User: Which surface of the target does this minibinder cover? The target is a DUF4178 domain-containing protein from Halobacteria.

Target sequence: MTFDTDRGRLRHLPETPLRALKWSFWWLRKTFFSKPKPENPAVVVDMTEGEAEAFLGERFVEPGWEMSYHYHNEIVNVRRVQYVGDHPSGLEWWQTHVRGYAHPSGLELTAHFEPEPAEHPDAHLDGEFVDVSRGNATLVELLEGDGIEFERIGSWTTET

Starting binder: SEERREEIAERLKEKFAELLESYEDGDVQIYIESVTDNGATVFVKHGSPNGRVLKREIRKIVKEVLA

Predicted complex (target, then binder):
Amino acid sequence: MTFDTDRGRLRHLPETPLRALKWSFWWLRKTFFSKPKPENPAVVVDMTEGEAEAFLGERFVEPGWEMSYHYHNEIVNVRRVQYVGDHPSGLEWWQTHVRGYAHPSGLELTAHFEPEPAEHPDAHLDGEFVDVSRGNATLVELLEGDGIEFERIGSWTTET
Amino acid sequence: SEERREEIAERLKEKFAELLESYEDGDVQIYIESVTDNGATVFVKHGSPNGRVLKREIRKIVKEVLA
């Protein structure tokens, strides 16, 4: 994880005020505002972080910097935005959010489906309509579509 | 019906292709994930993922095609 060397990075960074501010803000959030990893069901894949970024980067992007690094030891944090015109909530803009963590056998990935924060900030911040099963079903479809082997961990449900 | 869903998908592809003509290659990617008789799920990959104008145009296209 490149950010694990942040103190060394600061000593070697160009002395631009903007870069220093971004590093300080990231360090503060990671150090003081990270939360324990949630107990969501997940998959384990035999991938490095770089391989997972290449796989996910076809359709996913990193979220805005201000909301990154939310959970402890998180090394993957990507989302894809989607329009869903017939959701029962009436909300139309959504994201599938994939988070990843180091695992002895490779990489642990988990996903959830939730309101998109730019279009539905209150619903997003309040955690309304979060759907872990739908998010993880999408993740599994992507893995199976590329023929990537994975192992399920945690408590999975068949309700999606 | 399957025929209606295929017609919706093909029309969405045509309209999204027209929309993407106003963007540089690789800046925006739009994928149709699923179509039902009454709805569609459409993924958007954008260099700026919070593009409200693009989202508005996508919503407009989906509503137009499903009308």
């Amino acid at each position: 994880m490149t950010f694990d060397t942040d103190r060394g990075r600061l000593r070697h960074l160009p002395e631009t005020p903007l870069r220093a501010l971004k590093w300080s803000f990231w360090w503060l959030r990671k150090t003081f505002f990270s939360k324990p990893k949630p107990e969501n069901p997940a998959v384990v894949v035999d991938m490095t972080e770089g391989e997972a970024e290449a796989f996910l980067g076809e359709r996913f992007v990193e979220p805005g910097w201000e909301m990154s690094y939310h959970y402890h030891n998180e090394i993957v944090n990507v989302r894809r935005v989607q329009y869903v015109g017939d959701h029962p909530s009436g909300l139309e803009w959504w994201q599938t959010h994939v988070r990843g963590y180091a695992h002895p056998s490779g990489l642990e990935l988990t996903a959830h489906f939730e309101p998109e924060p730019a279009e539905h900030p209150d619903a997003h911040l309040d955690g309304e309509f979060v759907d872990v099963s739908r998010g993880n079903a999408t993740l599994v479809e992507l893995l199976e579509g590329d023929g990537i082997e994975f192992e399920r961990i945690g408590s999975w449900t068949t309700e999606t | 019906s399957e025929e209606r869903r295929e017609e919706i998908a093909e029309r969405l592809k045509e309209k999204f292709a027209e929309l993407l003509e106003s963007y540089e290659d690789g800046d925006v990617q739009i994928y149709i994930e699923s179509v039902t008789d009454n709805g569609a799920t459409v993924f958007v990959k954008h260099g700026s993922p919070n593009g409200r104008v693009l989202k508005r145009e996508i919503r407009k296209i989906v509503k137009e095609v499903l009308a």

Expert: It covers the target strand from Arg80 to Val84, nearby Trp93 and several acidic loops. The binder's second strand pairs with that strand through backbone hydrogen bonds, while its second helix lies against target Tyr83 and Trp93. All structures and outcomes here are computed predictions, untested by experiment.

User: The first step changes binder asparagine 50, a loop residue with no steady target contact, to leucine. How does it compare with the starting design, our reference?

Expert: It probably matches the reference. Leucine finds no steady contact either, which likely explains why. The mutation is not kept.

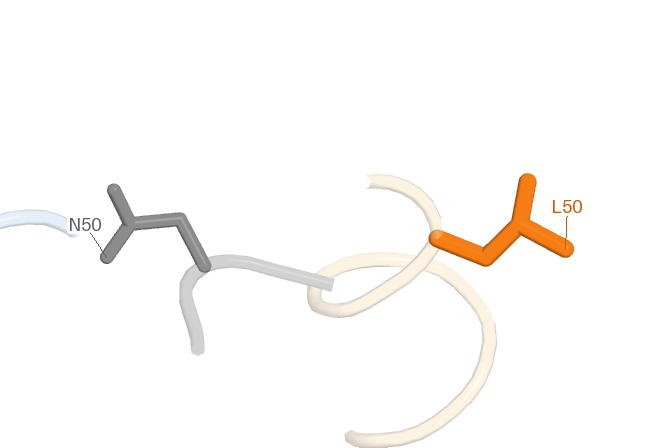
Asparagine 50 (gray) to leucine (orange), with the old binder laid onto the new pose; target residues, otherwise blue, are too distant to draw. Throughout, dashed lines are the polar contacts of just the one model drawn; some don't hold up in repeat predictions, and the text doesn't count them.

User: Next come glutamine 29 to tyrosine, threonine 41 to alanine and lysine 45 to arginine. On the target, the glutamine grazes Glu58 and the threonine grazes Gln82 to Val84. The lysine hydrogen-bonds to the backbone of target Gly57 and Glu58 and rests against Glu58, Arg59 and Val61. Is binding weaker?

Expert: Yes, it is predicted to be weaker, so the reference stays. The pose shifts, and binder Arg45 keeps only target Val61, while Tyr29 and Ala41 contribute little. Losing the lysine's hydrogen bonds may matter, but no mutation is isolated.

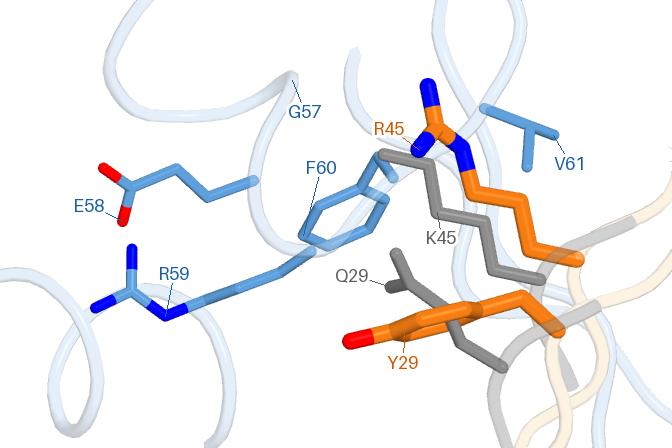
Lysine 45 to arginine and glutamine 29 to tyrosine, with target Gly57 to Val61.

User: Consider valine 62 to alanine, where the second helix meets target Tyr83. Does it raise, lower or preserve binding?

Expert: It is predicted to preserve it, and valine stays. Alanine still reaches Tyr83, and new hydrogen bonds from binder Thr36 and Ala40 to target Asp86 and Gly85 may offset the smaller side chain.

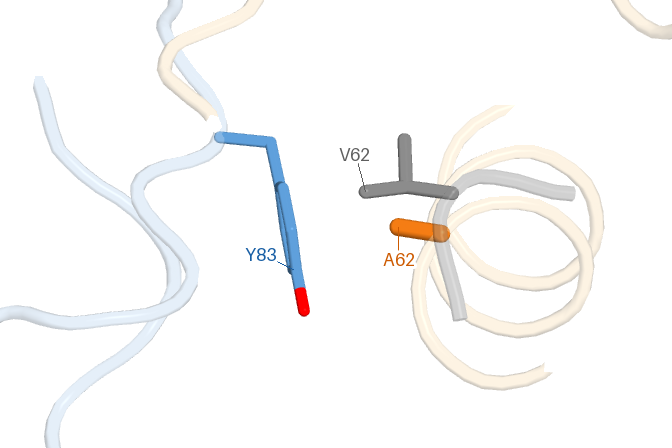
Valine 62 to alanine, with target Tyr83.

User: Does threonine 41 to phenylalanine, where the second strand brushes target Gln82 to Val84, sacrifice binding strength?

Expert: Yes, predicted strength falls, so threonine stays. The ring makes no steady target contact. Its bulk may fit poorly beside the paired strands, though the contacts don't establish that.

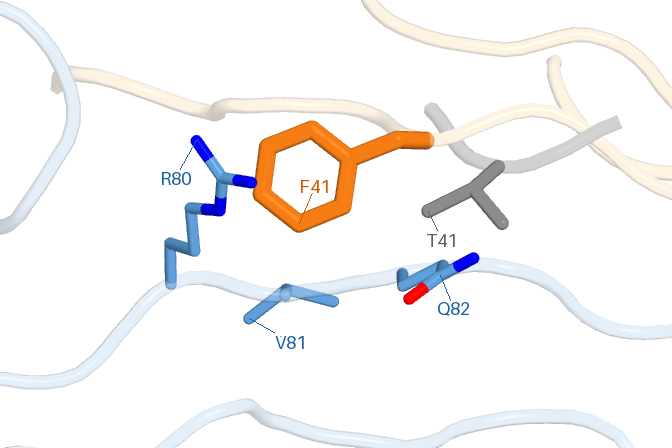
Threonine 41 to phenylalanine, with the old binder laid onto the new pose beside target Arg80, Val81 and Gln82.

User: Binder Phe43, on the same strand, lies against target Arg80 and Gln82. Does phenylalanine 43 to tyrosine weaken or strengthen the grip?

Expert: Neither, the modelled grip is essentially unchanged, and the reference stands. Tyrosine keeps both contacts, and binder Val44 now rests on target Val81. The added hydroxyl apparently offers little.

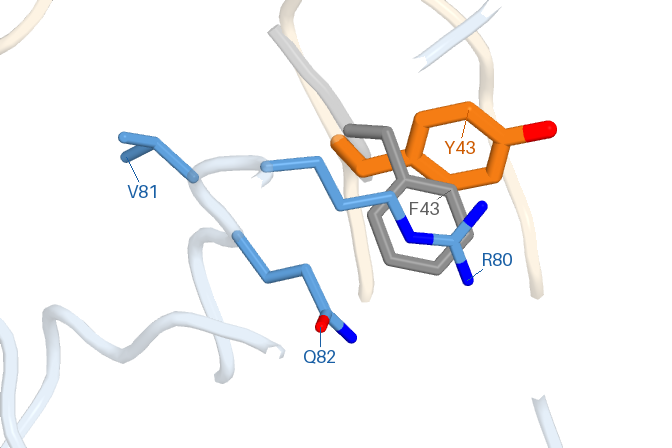
Phenylalanine 43 to tyrosine, with target Arg80, Val81 and Gln82.

User: Binder Lys63, in the second helix, forms a salt bridge with target Glu92. Could lysine 63 to arginine boost binding?

Expert: No, predicted binding stays level, so lysine remains. Arginine makes the same bridge, suggesting either positive charge serves. A new bridge from binder Arg52 to target Glu119 brings no evident gain.

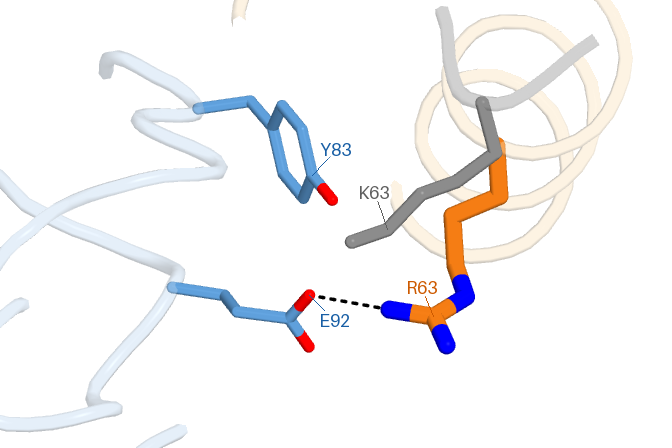
Lysine 63 to arginine, with target Tyr83 and Glu92.

User: Evaluate glutamine 29 to histidine, histidine 46 to valine and lysine 55 to tyrosine together. The first two only skim target Glu58 and Val61, respectively. The lysine, in the second helix, lies against target Trp93 and bridges to Glu116 and Glu119.

Expert: This variant probably underperforms the reference by a wide margin and is dropped. No reliable bound arrangement emerges. Removing a positive charge beside two glutamates is a plausible cause, but the other mutations could contribute.

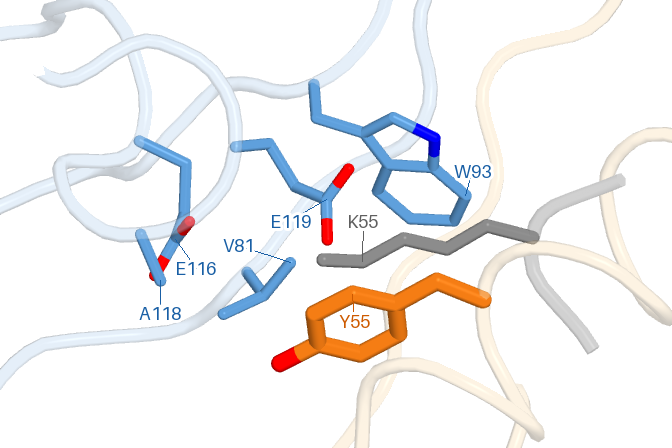
Lysine 55 to tyrosine, with target Trp93, Glu116 and Glu119.

User: Take glutamate 33 to proline, valine 42 to glutamate and valine 44 to methionine. Binder Glu33 bridges to target Arg80, and the valines pair with the backbone of target Tyr83 and Val81. Is binding weaker?

Expert: Yes, it is predicted to be far weaker, and the reference stays. The binder cannot be placed with confidence. Proline may disrupt its first strand, and losing the strand-favoring valines may unsettle the second, but these effects can't be separated.

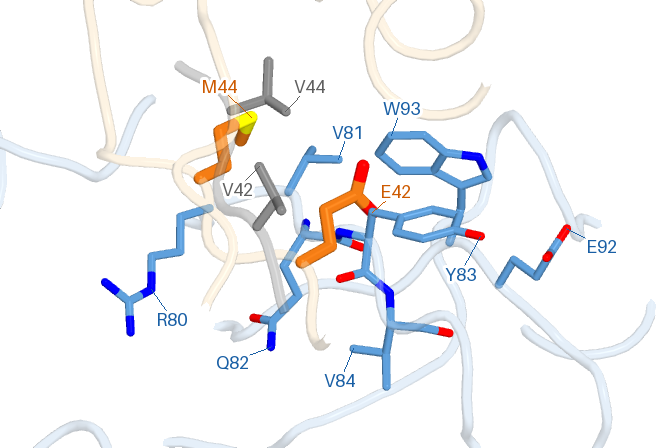
Valine 42 to glutamate and valine 44 to methionine, laid onto the earlier pose beside target Arg80 to Val84 and Trp93.

User: Consider phenylalanine 43 to glutamate, replacing the ring against target Arg80 and Gln82. Does it raise, lower or preserve binding?

Expert: It raises predicted binding, and this design becomes the reference. Glutamate still lies against target Arg80 and forms salt bridges with both it and target Arg59. A negative charge likely suits these arginines better than a neutral ring does.

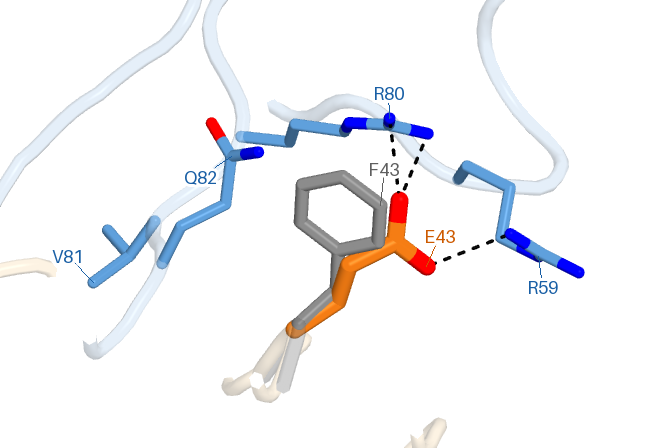
Phenylalanine 43 to glutamate, with target Arg59, Arg80 and Gln82.

User: Now take glutamate 33 to serine, lysine 45 to tyrosine and isoleucine 58 to methionine. On the target, the glutamate bonds to Arg80 and Gln82, the lysine holds the Gly57 and Glu58 backbone, and the isoleucine rests on Trp93. Is strength sacrificed?

Expert: Yes, predicted strength drops sharply, and none is kept. Without a trustworthy pose, the new contacts are unknown. Three separate anchors change at once, and any could be responsible.

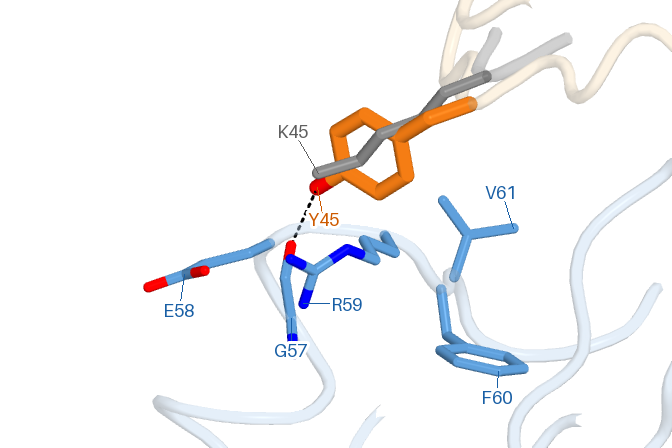
Lysine 45 to tyrosine, with target Gly57 to Val61.

User: Binder His46, on the second strand, has no steady target contact in this reference. Does histidine 46 to threonine weaken or strengthen the grip?

Expert: Neither, the computed grip is about the same, so histidine stays. Threonine only grazes target Val61, probably too lightly to matter.

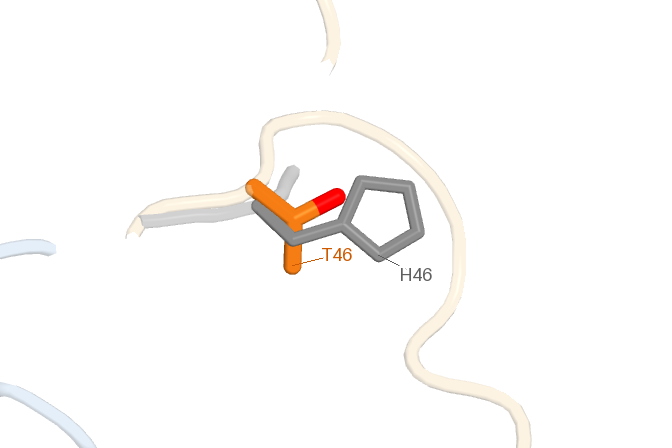
Histidine 46 to threonine, with no target residue near enough to draw.

User: Could lysine 55 to arginine boost binding? The lysine lies on target Trp93 and bridges to Glu116 and Glu119.

Expert: No, binding is expected to stay level, and the reference holds. Arginine keeps target Trp93 and the Glu119 bridge but loses Glu116, suggesting that bridge is dispensable with arginine here.

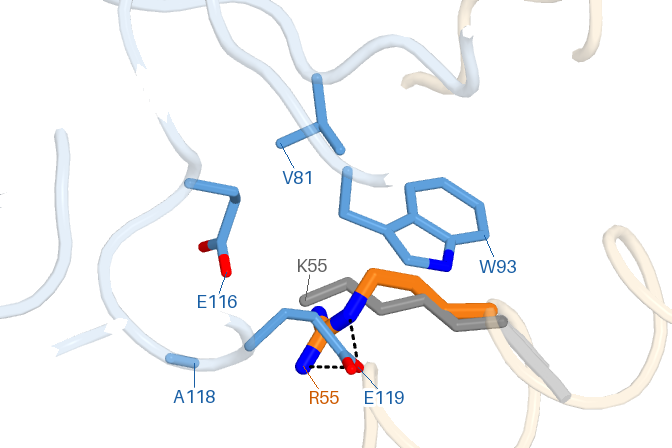
Lysine 55 to arginine, with target Trp93, Glu116 and Glu119.

User: Evaluate glutamine 29 to arginine, where the first strand brushes target Glu58.

Expert: It probably matches the reference and is not adopted. Arginine also just brushes Glu58, with no salt bridge, so its charge seems to go unused. Binder Arg52 loses a hydrogen bond to the backbone of target Ala118.

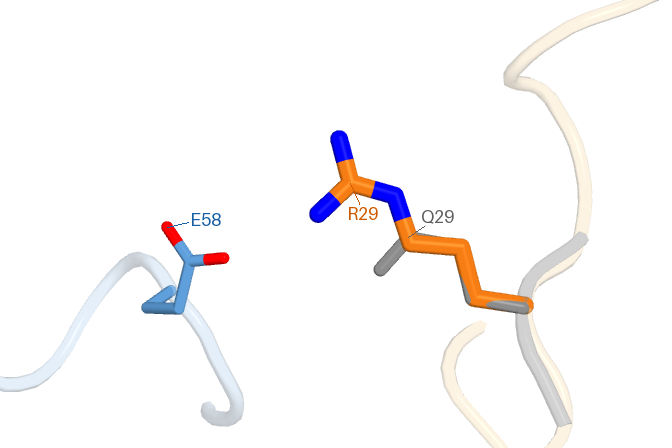
Glutamine 29 to arginine, with target Glu58.

User: Take threonine 41 to valine, lysine 45 to asparagine and isoleucine 58 to phenylalanine. The old residues respectively skim the target strand, hold the target's Gly57 and Glu58 backbone, and meet its Trp93. Is binding weaker?

Expert: Yes, it is predicted to be much weaker, with no dependable pose, so the reference stays. Asparagine may be too short to reach that backbone, or phenylalanine too bulky beside Trp93, but this step isolates neither.

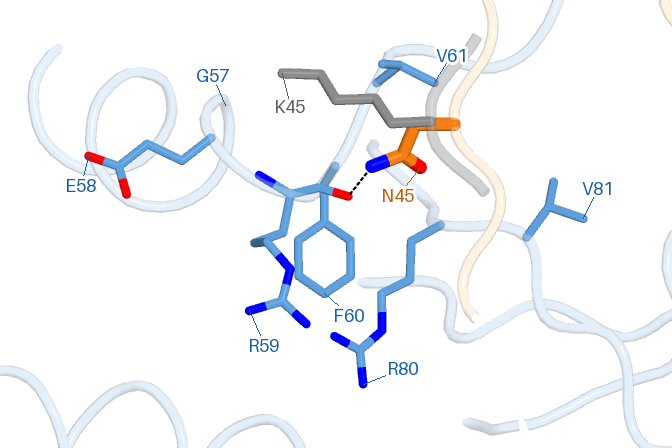
Lysine 45 to asparagine, with target Gly57 to Val61, Arg80 and Val81.

User: Consider asparagine 50 to histidine, in a loop that now lightly touches target Ala118. Does it raise, lower or preserve binding?

Expert: It preserves modelled binding, and asparagine remains. Like leucine earlier, histidine finds no lasting contact, so this position appears peripheral.

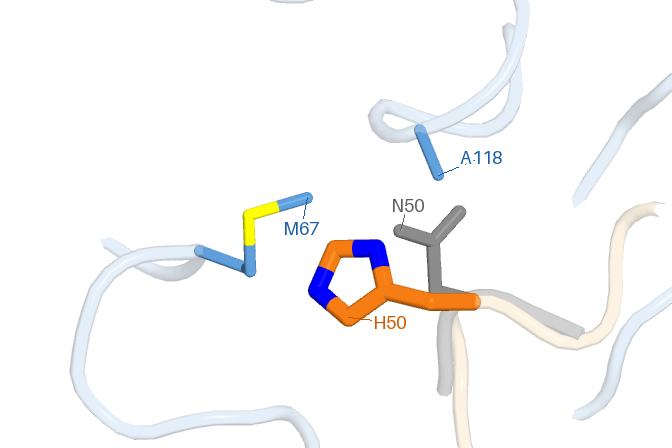
Asparagine 50 to histidine, with target Met67 and Ala118.

User: Does glycine 39 to aspartate, where the second strand just reaches target Asp86, sacrifice strength?

Expert: No, predicted strength is preserved, and glycine stays. Aspartate settles against target Gly85 and Asp86 and hydrogen-bonds to the latter's backbone. Repulsion between the two aspartates may cancel that gain.

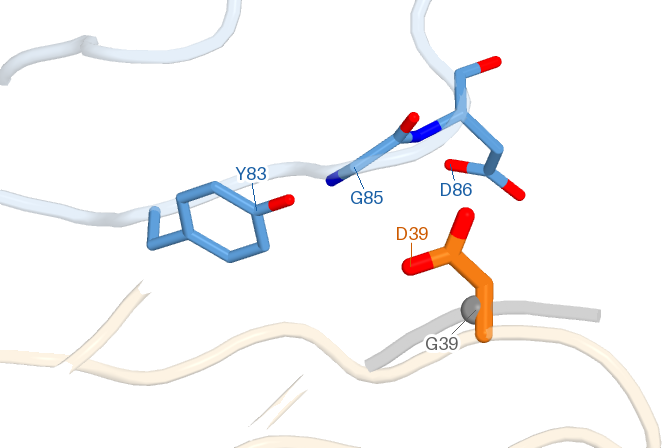
Glycine 39 to aspartate, with target Tyr83, Gly85 and Asp86.

User: Take glutamine 29 to arginine, glutamate 43 to aspartate and lysine 55 to arginine. On the target, the glutamine grazes Glu58, the glutamate bridges to Arg59 and Arg80, and the lysine meets Trp93, Glu116 and Glu119. Does the grip weaken or strengthen?

Expert: It is predicted to strengthen, and all three mutations enter the reference. Binder Asp43 keeps both bridges and adds packing and a hydrogen bond with target Gln82, while the new arginines make the contacts they make singly. Binder Ala40 gains a backbone bond to target Gly85, and binder Glu33 loses its bridge to target Arg80. Each arginine alone changes little, so the shorter acid may fit better, but it is never tried alone and the gain may need the combination.

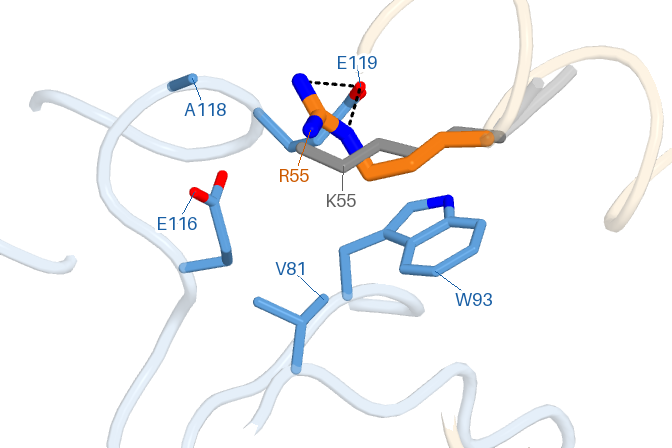
Lysine 55 to arginine within the triple mutation, with target Trp93, Glu116 and Glu119.

User: Which design is best overall?

Expert: The current reference, carrying Arg29, Asp43 and Arg55. It is predicted to bind far better than the start, with a confidently modelled interface.

Final binder: SEERREEIAERLKEKFAELLESYEDGDVRIYIESVTDNGATVDVKHGSPNGRVLRREIRKIVKEVLA

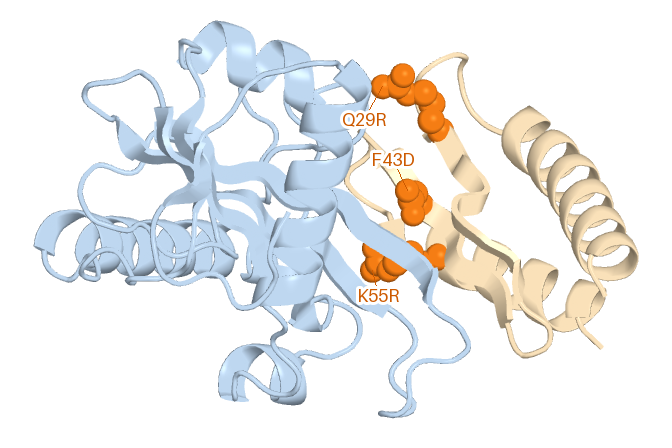
The final complex, with the target pale blue, the binder pale orange and side chains that differ from the start as orange spheres.

User: What does this target want from a binder?

Expert: The predictions favor a strand whose positions 40, 42 and 44 pair with the backbone of target Gly85, Tyr83 and Val81, with an acid at 43 facing target Arg59 and Arg80. They favor keeping binder Lys45 against the backbone of target Gly57 and Glu58. On the helix, they favor hydrophobic side chains at 58 and 62 against target Trp93 and Tyr83, and positive charges at 55, facing target Glu119, and at 59 and 63, facing target Glu92.

They disfavor phenylalanine at binder position 41. Combinations that replace binder Lys45 or Ile58, remove the charge at 55, or put proline at 33 while replacing the strand valines also fare worse, though the individual culprits remain uncertain.